Biochemist: The target is the probable chemoreceptor glutamine deamidase CheD from Chlorobium sp. N1: MTGMMIQPQQTVVYTGEVATTRSGEILISSPLGSCIAICAYCPGNRVGGLAHVMLPGHPPSAATTDRNRYAGHALKTLLNDMREKGAEPETLRVCLIGGANVLKREHDTIHIDNLHSLTAILENAGIPVCCSSTGGFERMIARLDTQNGILFQSIGNSPETRLFDFHSTH

The starting nanobody, numbered sequentially, is: QVQLQESGGGLVQAGGSLRLSCVASGRISKVLRVVWFRQAPGKERKFVAAIVSRTTFYAESVKGRFTISRDNAKNTVHLQMNSLKPEDTAVYYCHSKDFERNEDYWGKGTQVTVSS

Backbone model:
């Protein structure tokens, strides 16, 4: 810090990317259609992370590129990177945002499959989901303020609202 | 392996109600995913409603009229269909996935016929 007012750095997390921080960055998703943002935070040491998951399950082969597009690999990367920054597993809290049917296709269930895959993987890892804003028909944007441990969302063209406070006991 | 069985279909007048059930048996995970599809004669199978954990999903054409719910004790998912219209006439299927086995499970379907 140079001793002046410091505006937090912002990092945009695009499809298939994972970002983590312990320096109070704002992590913001690019627009989420059928994709789901995993928003994770450890309040005790202010380690935060955001993964922009595009596809359910696991990469289909060893040759698959951009492996963090897949739910299983994205979560693994997210948790490993957060742990390397000092995240304590016992205090880790997770929220999910996205999984909308933006194209309104009545034969397409990718948004449902993304949520199912992530929910199953998190359950098997023993990680509870503290809050979800999933489903519907509108794109969402997730914004994780890691300095204050607060998760915001915007739905469609509506103003941003607070979704969850990671420091709350509920 | 998961087995799915639908029930509750039948003939009903327009404006009426029906309650469909999908009973799951076999190897059932804690995160049971059930999706209802429907297929009218000569048409593609279309998504109707789904439940994953506590999140529900609805096709735009049925939102406000249909309600999906889950009875965890019985491994059963219900589709309450109110304000039925002739265009809701179809065979209704429930569907689930097993991502570990990369398998899809389908019920045999239950006929819903809405007459006016």
């Amino acid at each position: 810090m140079t001793g002046m007012m410091i505006q937090p750095q912002q990092t945009v997390v695009y499809t298939g990317e994972v970002a983590t921080t312990r320096s109070g960055e704002i992590l913001i998703s690019s627009p989420l259609g059928s994709c789901i943002a995993i928003c994770a935070y450890c309040p005790g040491n202010r380690v935060g992370g955001l993964a922009h998951v595009m596809l359910p399950g696991h990469p289909p082969s060893a040759a698959t590129t951009d492996r963090n597009r897949y739910a299983g690999h994205a979560l693994k990367t997210l948790l490993n990177d957060m742990r390397e920054k000092g995240a304590e597993p016992e205090t880790l809290r997770v929220c999910l945002i996205g999984g909308a049917n933006v194209l309104k296709r009545e034969h397409d269930t990718i948004h449902i499959d993304n949520l199912h895959s992530l929910t199953a993987i998190l359950e098997n890892a023993g990680i509870p989901v503290c809050c979800s804003s999933t489903g519907g028909f509108e794109r969402m944007i997730a914004r994780l303020d890691t300095q204050n441990g607060i998760l915001f969302q915007s739905i469609g063209n509506s103003p941003e609202t607070r979704l969850f406070d990671f420091h709350s006991t509920h | 392996q998961v087995q799915l069985q639908e029930s509750g279909g039948g003939l009903v007048q327009a404006g009426g109600s029906l309650r469909l059930s999908c009973v799951a048996s076999g190897r059932i995970s804690k995160v049971l995913r059930v999706v209802w599809f429907r297929q009218a004669p000569g048409k593609e199978r279309k998504f109707v409603a789904a439940i994953v954990s506590r999140t529900t999903f609805y096709a735009e054409s049925v939102k406000g009229r249909f309600t999906i719910s889950r009875d965890n004790a019985k491994n059963t998912v219900h589709l309450q269909m109110n304000s039925l219209k002739p265009e809701d006439t179809a065979v209704y299927y429930c569907h689930s996935k097993d991502f570990e086995r990369n398998e899809d499970y389908w019920g045999k379907g239950t006929q819903v016929t809405v007459s006016s």

Structural biologist: All structures and binding effects here are predictions rather than measurements, and may be mistaken.

Biochemist: The first trial is S29P/S53V. What happens?

Structural biologist: It ranks far better and becomes the baseline. In CDR2, S53 only grazes the target's T119, whereas valine rests against it, plausibly suiting threonine's methyl group. Position 29 in CDR1 makes no lasting contact either way, but proline might stiffen the loop, so neither mutation gets sole credit.

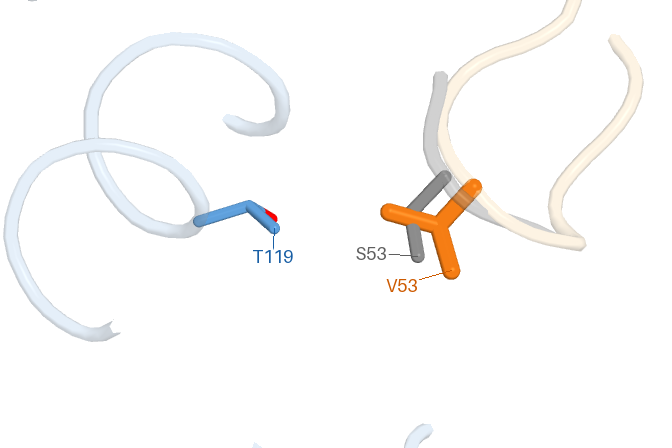
S53V beside target T119, with the old side chain gray, the new one orange and target residues blue. In every panel, a dashed line is a polar contact in that particular model; some don't hold up in repeat predictions, and the text doesn't count them.

Biochemist: What about K30H/K97F?

Structural biologist: The pair is expected to hurt badly. Histidine hardly reaches the target's E123, where lysine lay, and the binder's V31 loses target T119, A120 and E123. In CDR3, position 97 stays marginal. The disturbed CDR1 contacts may be the cost.

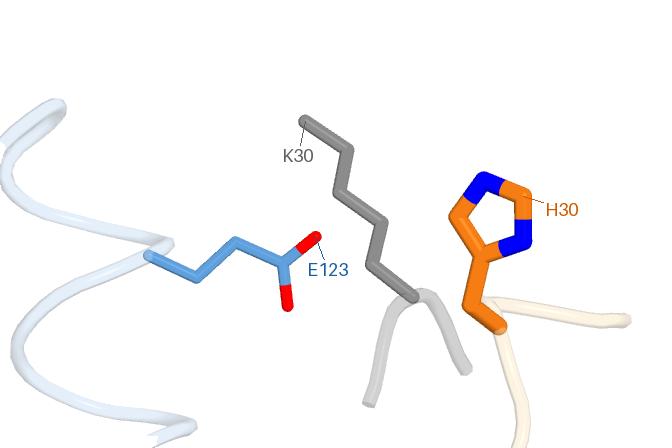
K30H beside target E123.

Biochemist: And K30R?

Structural biologist: It is predicted to be tolerated, with no real gain. Arginine keeps the contact with target E123 and adds a salt bridge, but the baseline retains lysine.

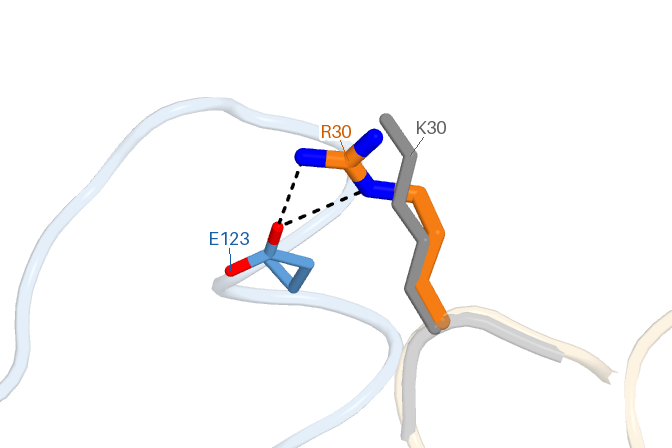
K30R beside target E123.

Biochemist: How does K97T/F99S fare?

Structural biologist: It ranks worse. The binder's F99 lies against target P56, D113, H116 and S117, while serine only brushes the last two. Binder E100 also loses its hydrogen bond to target H58. Position 97 has little contact to lose, so I suspect the missing ring.

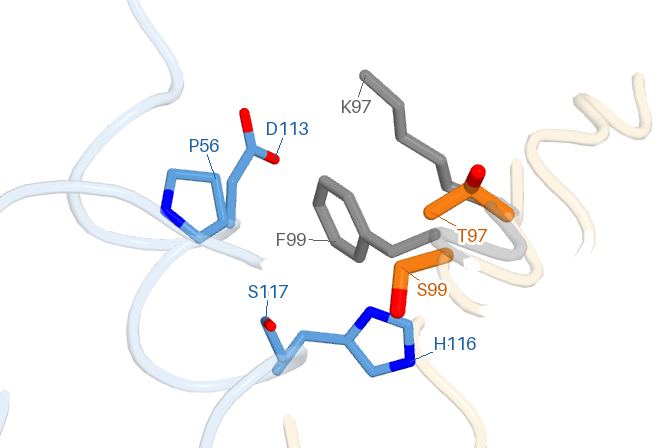
F99S and K97T with target P56, D113, H116 and S117.

Biochemist: What does V31T do?

Structural biologist: It is expected to help, and joins the baseline. Valine lies against target T119, A120 and E123, its backbone bonding to H116; threonine instead hydrogen-bonds to E123 through both hydroxyl and backbone. Binder R33 trades its salt bridge with target D113 for hydrogen bonds to T119. These polar gains apparently outweigh lost framework contacts.

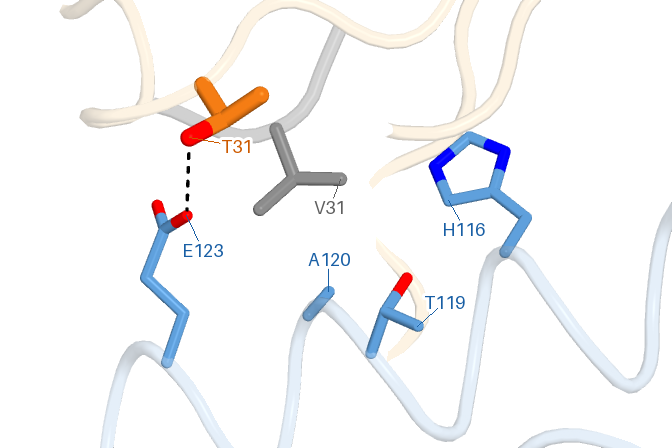
V31T with target H116, T119, A120 and E123.

Biochemist: Then R33Q, also in CDR1?

Structural biologist: That is predicted to be damaging. Arginine touches target H116, T119 and A120, hydrogen-bonds to T119 and forms a salt bridge with E123. Glutamine keeps only H116, and binder T31 loses its hydrogen bonds to E123, which may contribute.

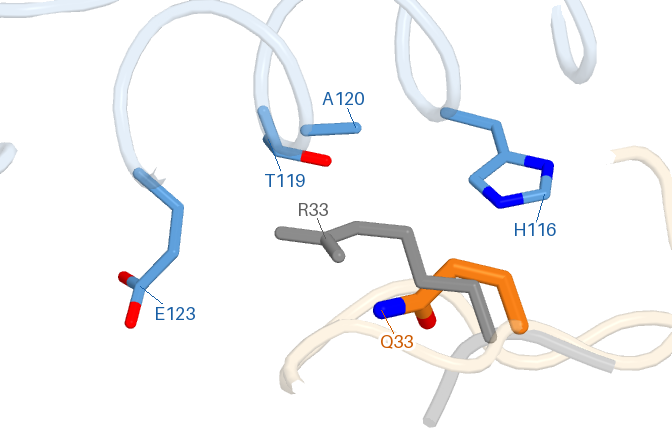
R33Q with target H116, T119, A120 and E123.

Biochemist: What comes of R33K/T55S/F57T/E100Q?

Structural biologist: It ranks far worse, and its placement is too uncertain to read new contacts. Besides R33, it replaces T55, which hydrogen-bonds to target T134; F57, which covers target H111, I112, L115 and G135; and E100, the partner of target H58. The blame cannot be divided.

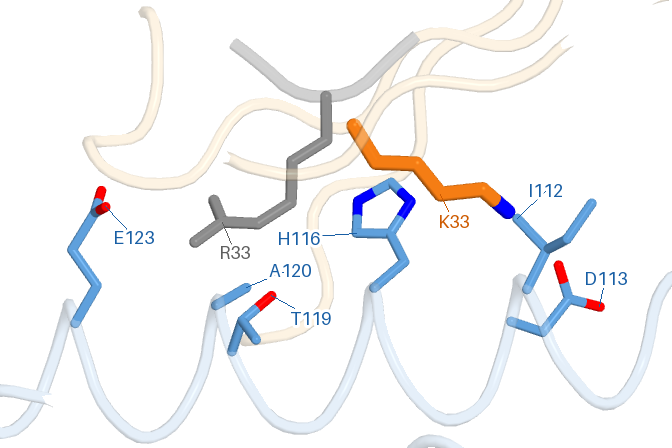
R33K, laid onto the earlier design's pose, with target I112, D113, H116, T119, A120 and E123.

Biochemist: And F57Y/A59K/S96Y/E100D?

Structural biologist: The ranking is essentially unchanged, so the baseline stays. Y57 keeps the ring's contacts and hydrogen-bonds to the backbone of target G99. K59 forms a salt bridge with target E106, Y96 settles against target H116, and D100 still bonds to target H58. The contacts don't explain why these additions bring no gain.

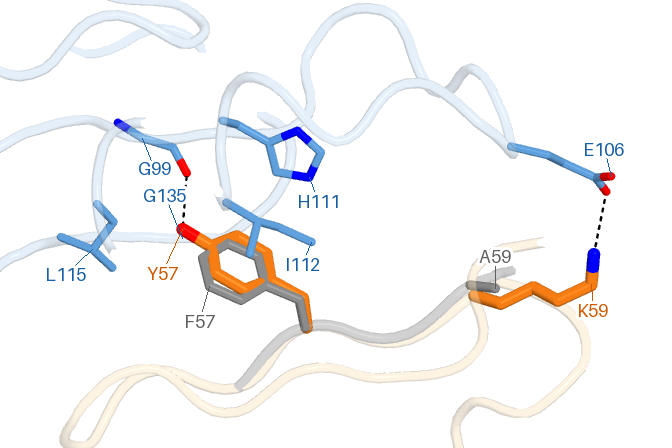
F57Y and A59K with target G99, E106, H111, I112, L115 and G135.

Biochemist: How about R33G?

Structural biologist: It is predicted to be tolerated, ranking level, and is not adopted. The arginine's contacts vanish, but glycine's backbone hydrogen-bonds to target H116, and binder T31 gains contact with target T119 and E123. That may compensate, so losing arginine cannot alone explain glutamine's result.

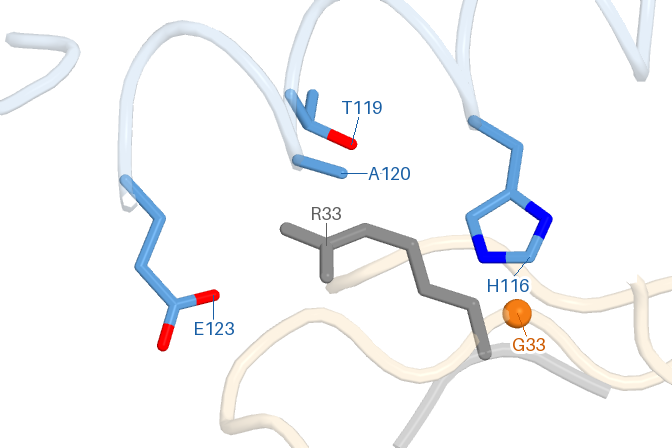
R33G with target H116, T119, A120 and E123.

Biochemist: What does K30R do with T31 present?

Structural biologist: Again it ranks about the same and is left out. Arginine still touches target E123, but lacks lysine's backbone hydrogen bond to it and forms no salt bridge here.

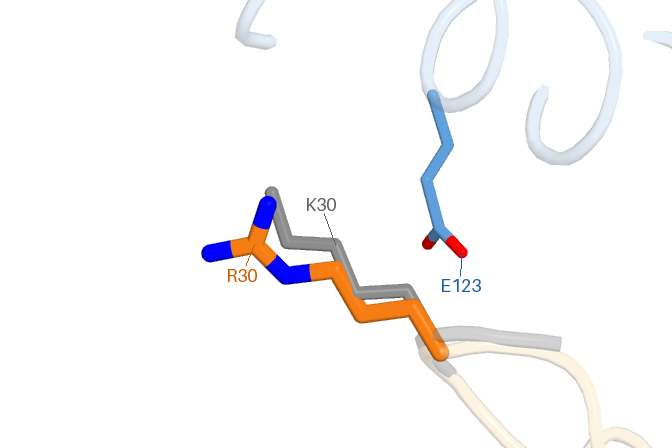
K30R beside target E123.

Biochemist: And I28T/T31V/V34M/T56I?

Structural biologist: The set is expected to hurt. Valine regains its contacts with target H116, T119 and A120 but gives up the hydrogen bonds to E123, reversing an earlier gain. The other positions make no persistent contact before or after, though they could affect loop shape.

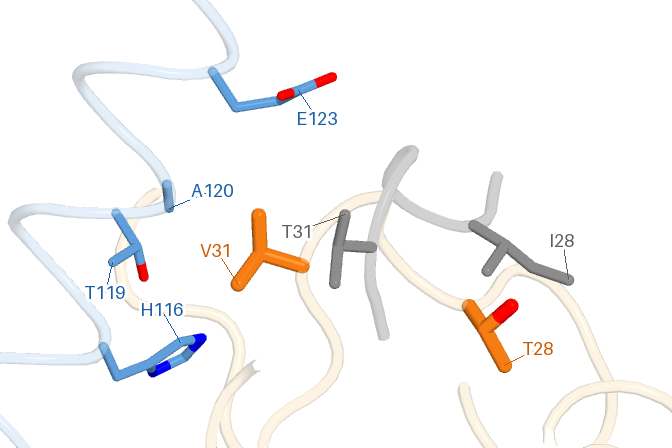
T31V and I28T with target H116, T119, A120 and E123.

Biochemist: What about R33H/F99N?

Structural biologist: It is predicted to be severely damaging. H33 keeps only target H116. F99 spans target P56, G57, D113, H116 and S117, whereas the smaller, polar asparagine reaches just S117. Either loss could matter.

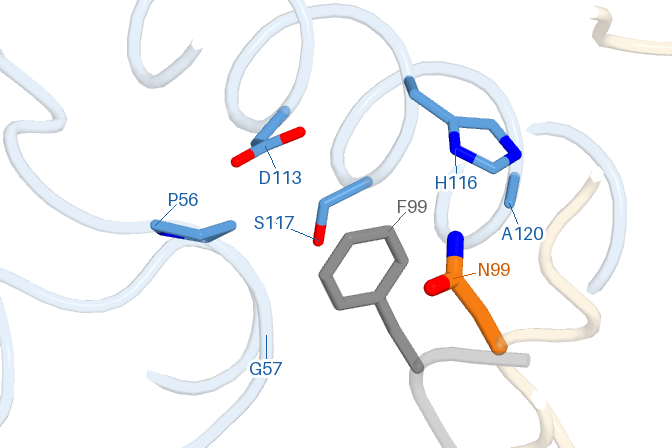
F99N with target P56, G57, D113, H116, S117 and A120.

Biochemist: How does K30Y/F99H do?

Structural biologist: It ranks far worse. Y30 touches target E123 without the backbone hydrogen bond or a positive charge. H99 hydrogen-bonds to target H116 but misses P56 and G57, and binder R33 lets go of target T119. A polar ring may be a poor substitute at 99, although this trial doesn't isolate it.

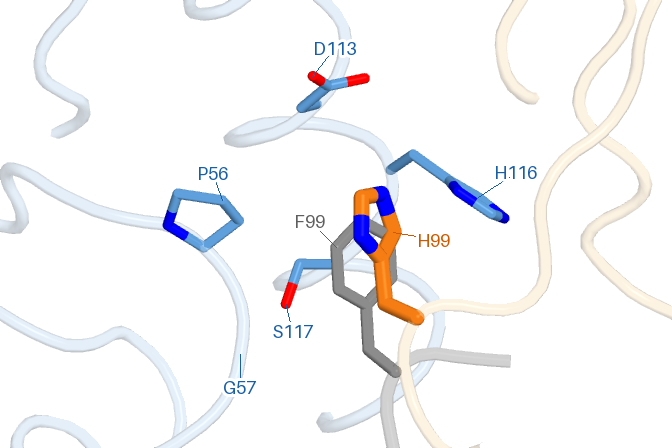
F99H with target P56, G57, D113, H116 and S117.

Biochemist: And R33S?

Structural biologist: It is predicted to be tolerated, without displacing the baseline. Serine touches only target H116, while framework residues F37, F47 and E60 gain contacts with target T109, E106 and K104, respectively. Glutamine makes similar contacts yet ranks worse, so perhaps small size matters once arginine is gone.

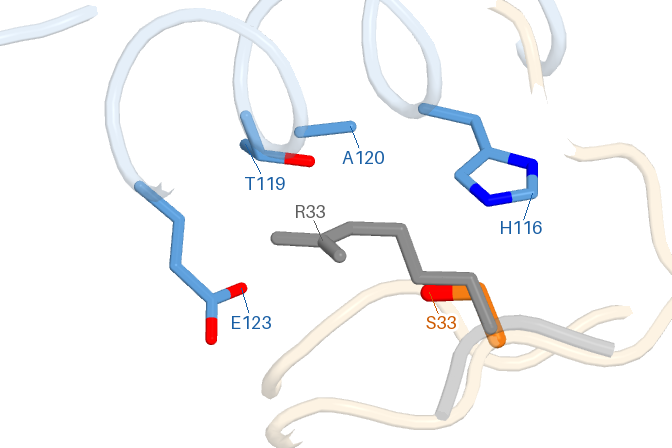
R33S with target H116, T119, A120 and E123.

Biochemist: What of R33I/F99L?

Structural biologist: That pair is expected to hurt. I33 retains only target H116, and binder K30 and T31 loosen their hold on target E123. L99 touches target H116 and S117 but misses P56, G57 and D113, suggesting that hydrophobicity alone may not replace phenylalanine's broad ring.

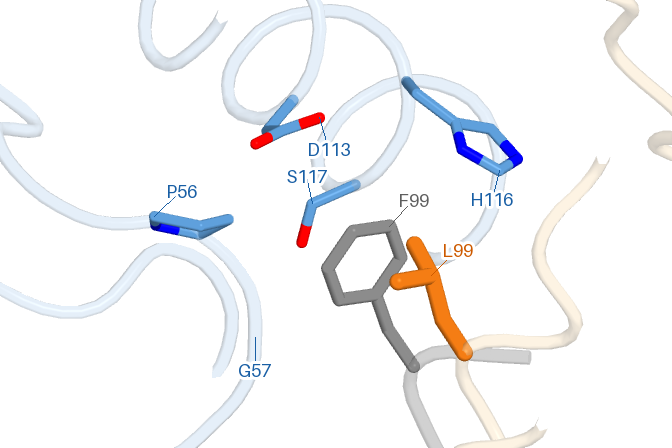
F99L with target P56, G57, D113, H116 and S117.

Biochemist: And K30R/T31V/R33G/V34I?

Structural biologist: Together they are predicted to be advantageous, and become the baseline. R30 forms a salt bridge with target E123, V31 trades threonine's hydrogen bonds for contact with target T119, A120 and E123, and G33's backbone bonds to target H116. I34, like valine, makes no lasting contact. K30R and R33G are each neutral alone, and threonine previously beats valine, so the mutations may cooperate, though I34 is never tested separately.

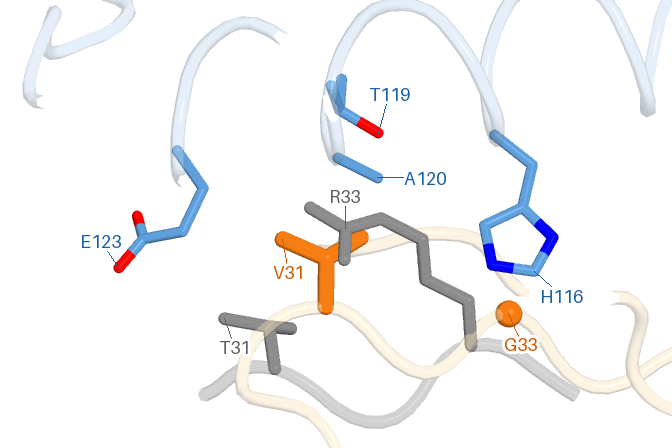
R33G and T31V with target H116, T119, A120 and E123.

Biochemist: Which design is best overall?

Structural biologist: This one, carrying S29P/K30R/R33G/V34I/S53V. It ranks far better than the start, with a confidently predicted interface: QVQLQESGGGLVQAGGSLRLSCVASGRIPRVLGIVWFRQAPGKERKFVAAIVVRTTFYAESVKGRFTISRDNAKNTVHLQMNSLKPEDTAVYYCHSKDFERNEDYWGKGTQVTVSS

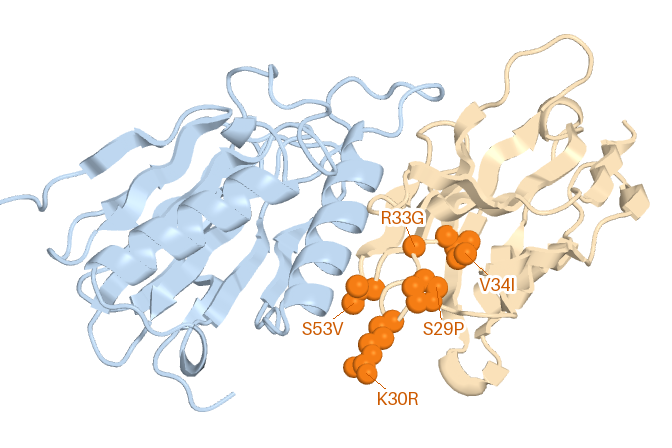
The final complex, with the target pale blue, the binder pale orange and side chains that differ from the start as orange spheres.

Biochemist: So what does this target want from a binder?

Structural biologist: The predictions favor nonpolar cover for its helix from H111 to E123: an aromatic ring at binder position 57, small hydrophobic residues at 50, 52 and 53, and phenylalanine at 99. Around those, binder T55 and E100 hydrogen-bond to target T134 and H58, while framework F47, E60 and S61 hold the target's loop at K104 and E106.

Near target E123, they favor lysine or arginine at binder position 30 and a matched pair at 31 and 33: threonine with arginine or, in the best design, valine with glycine. They argue against glutamine at 33 and, from combined mutations only, against rings at 30 or replacing F99. Extra salt bridges and hydrogen bonds do not guarantee better predicted binding.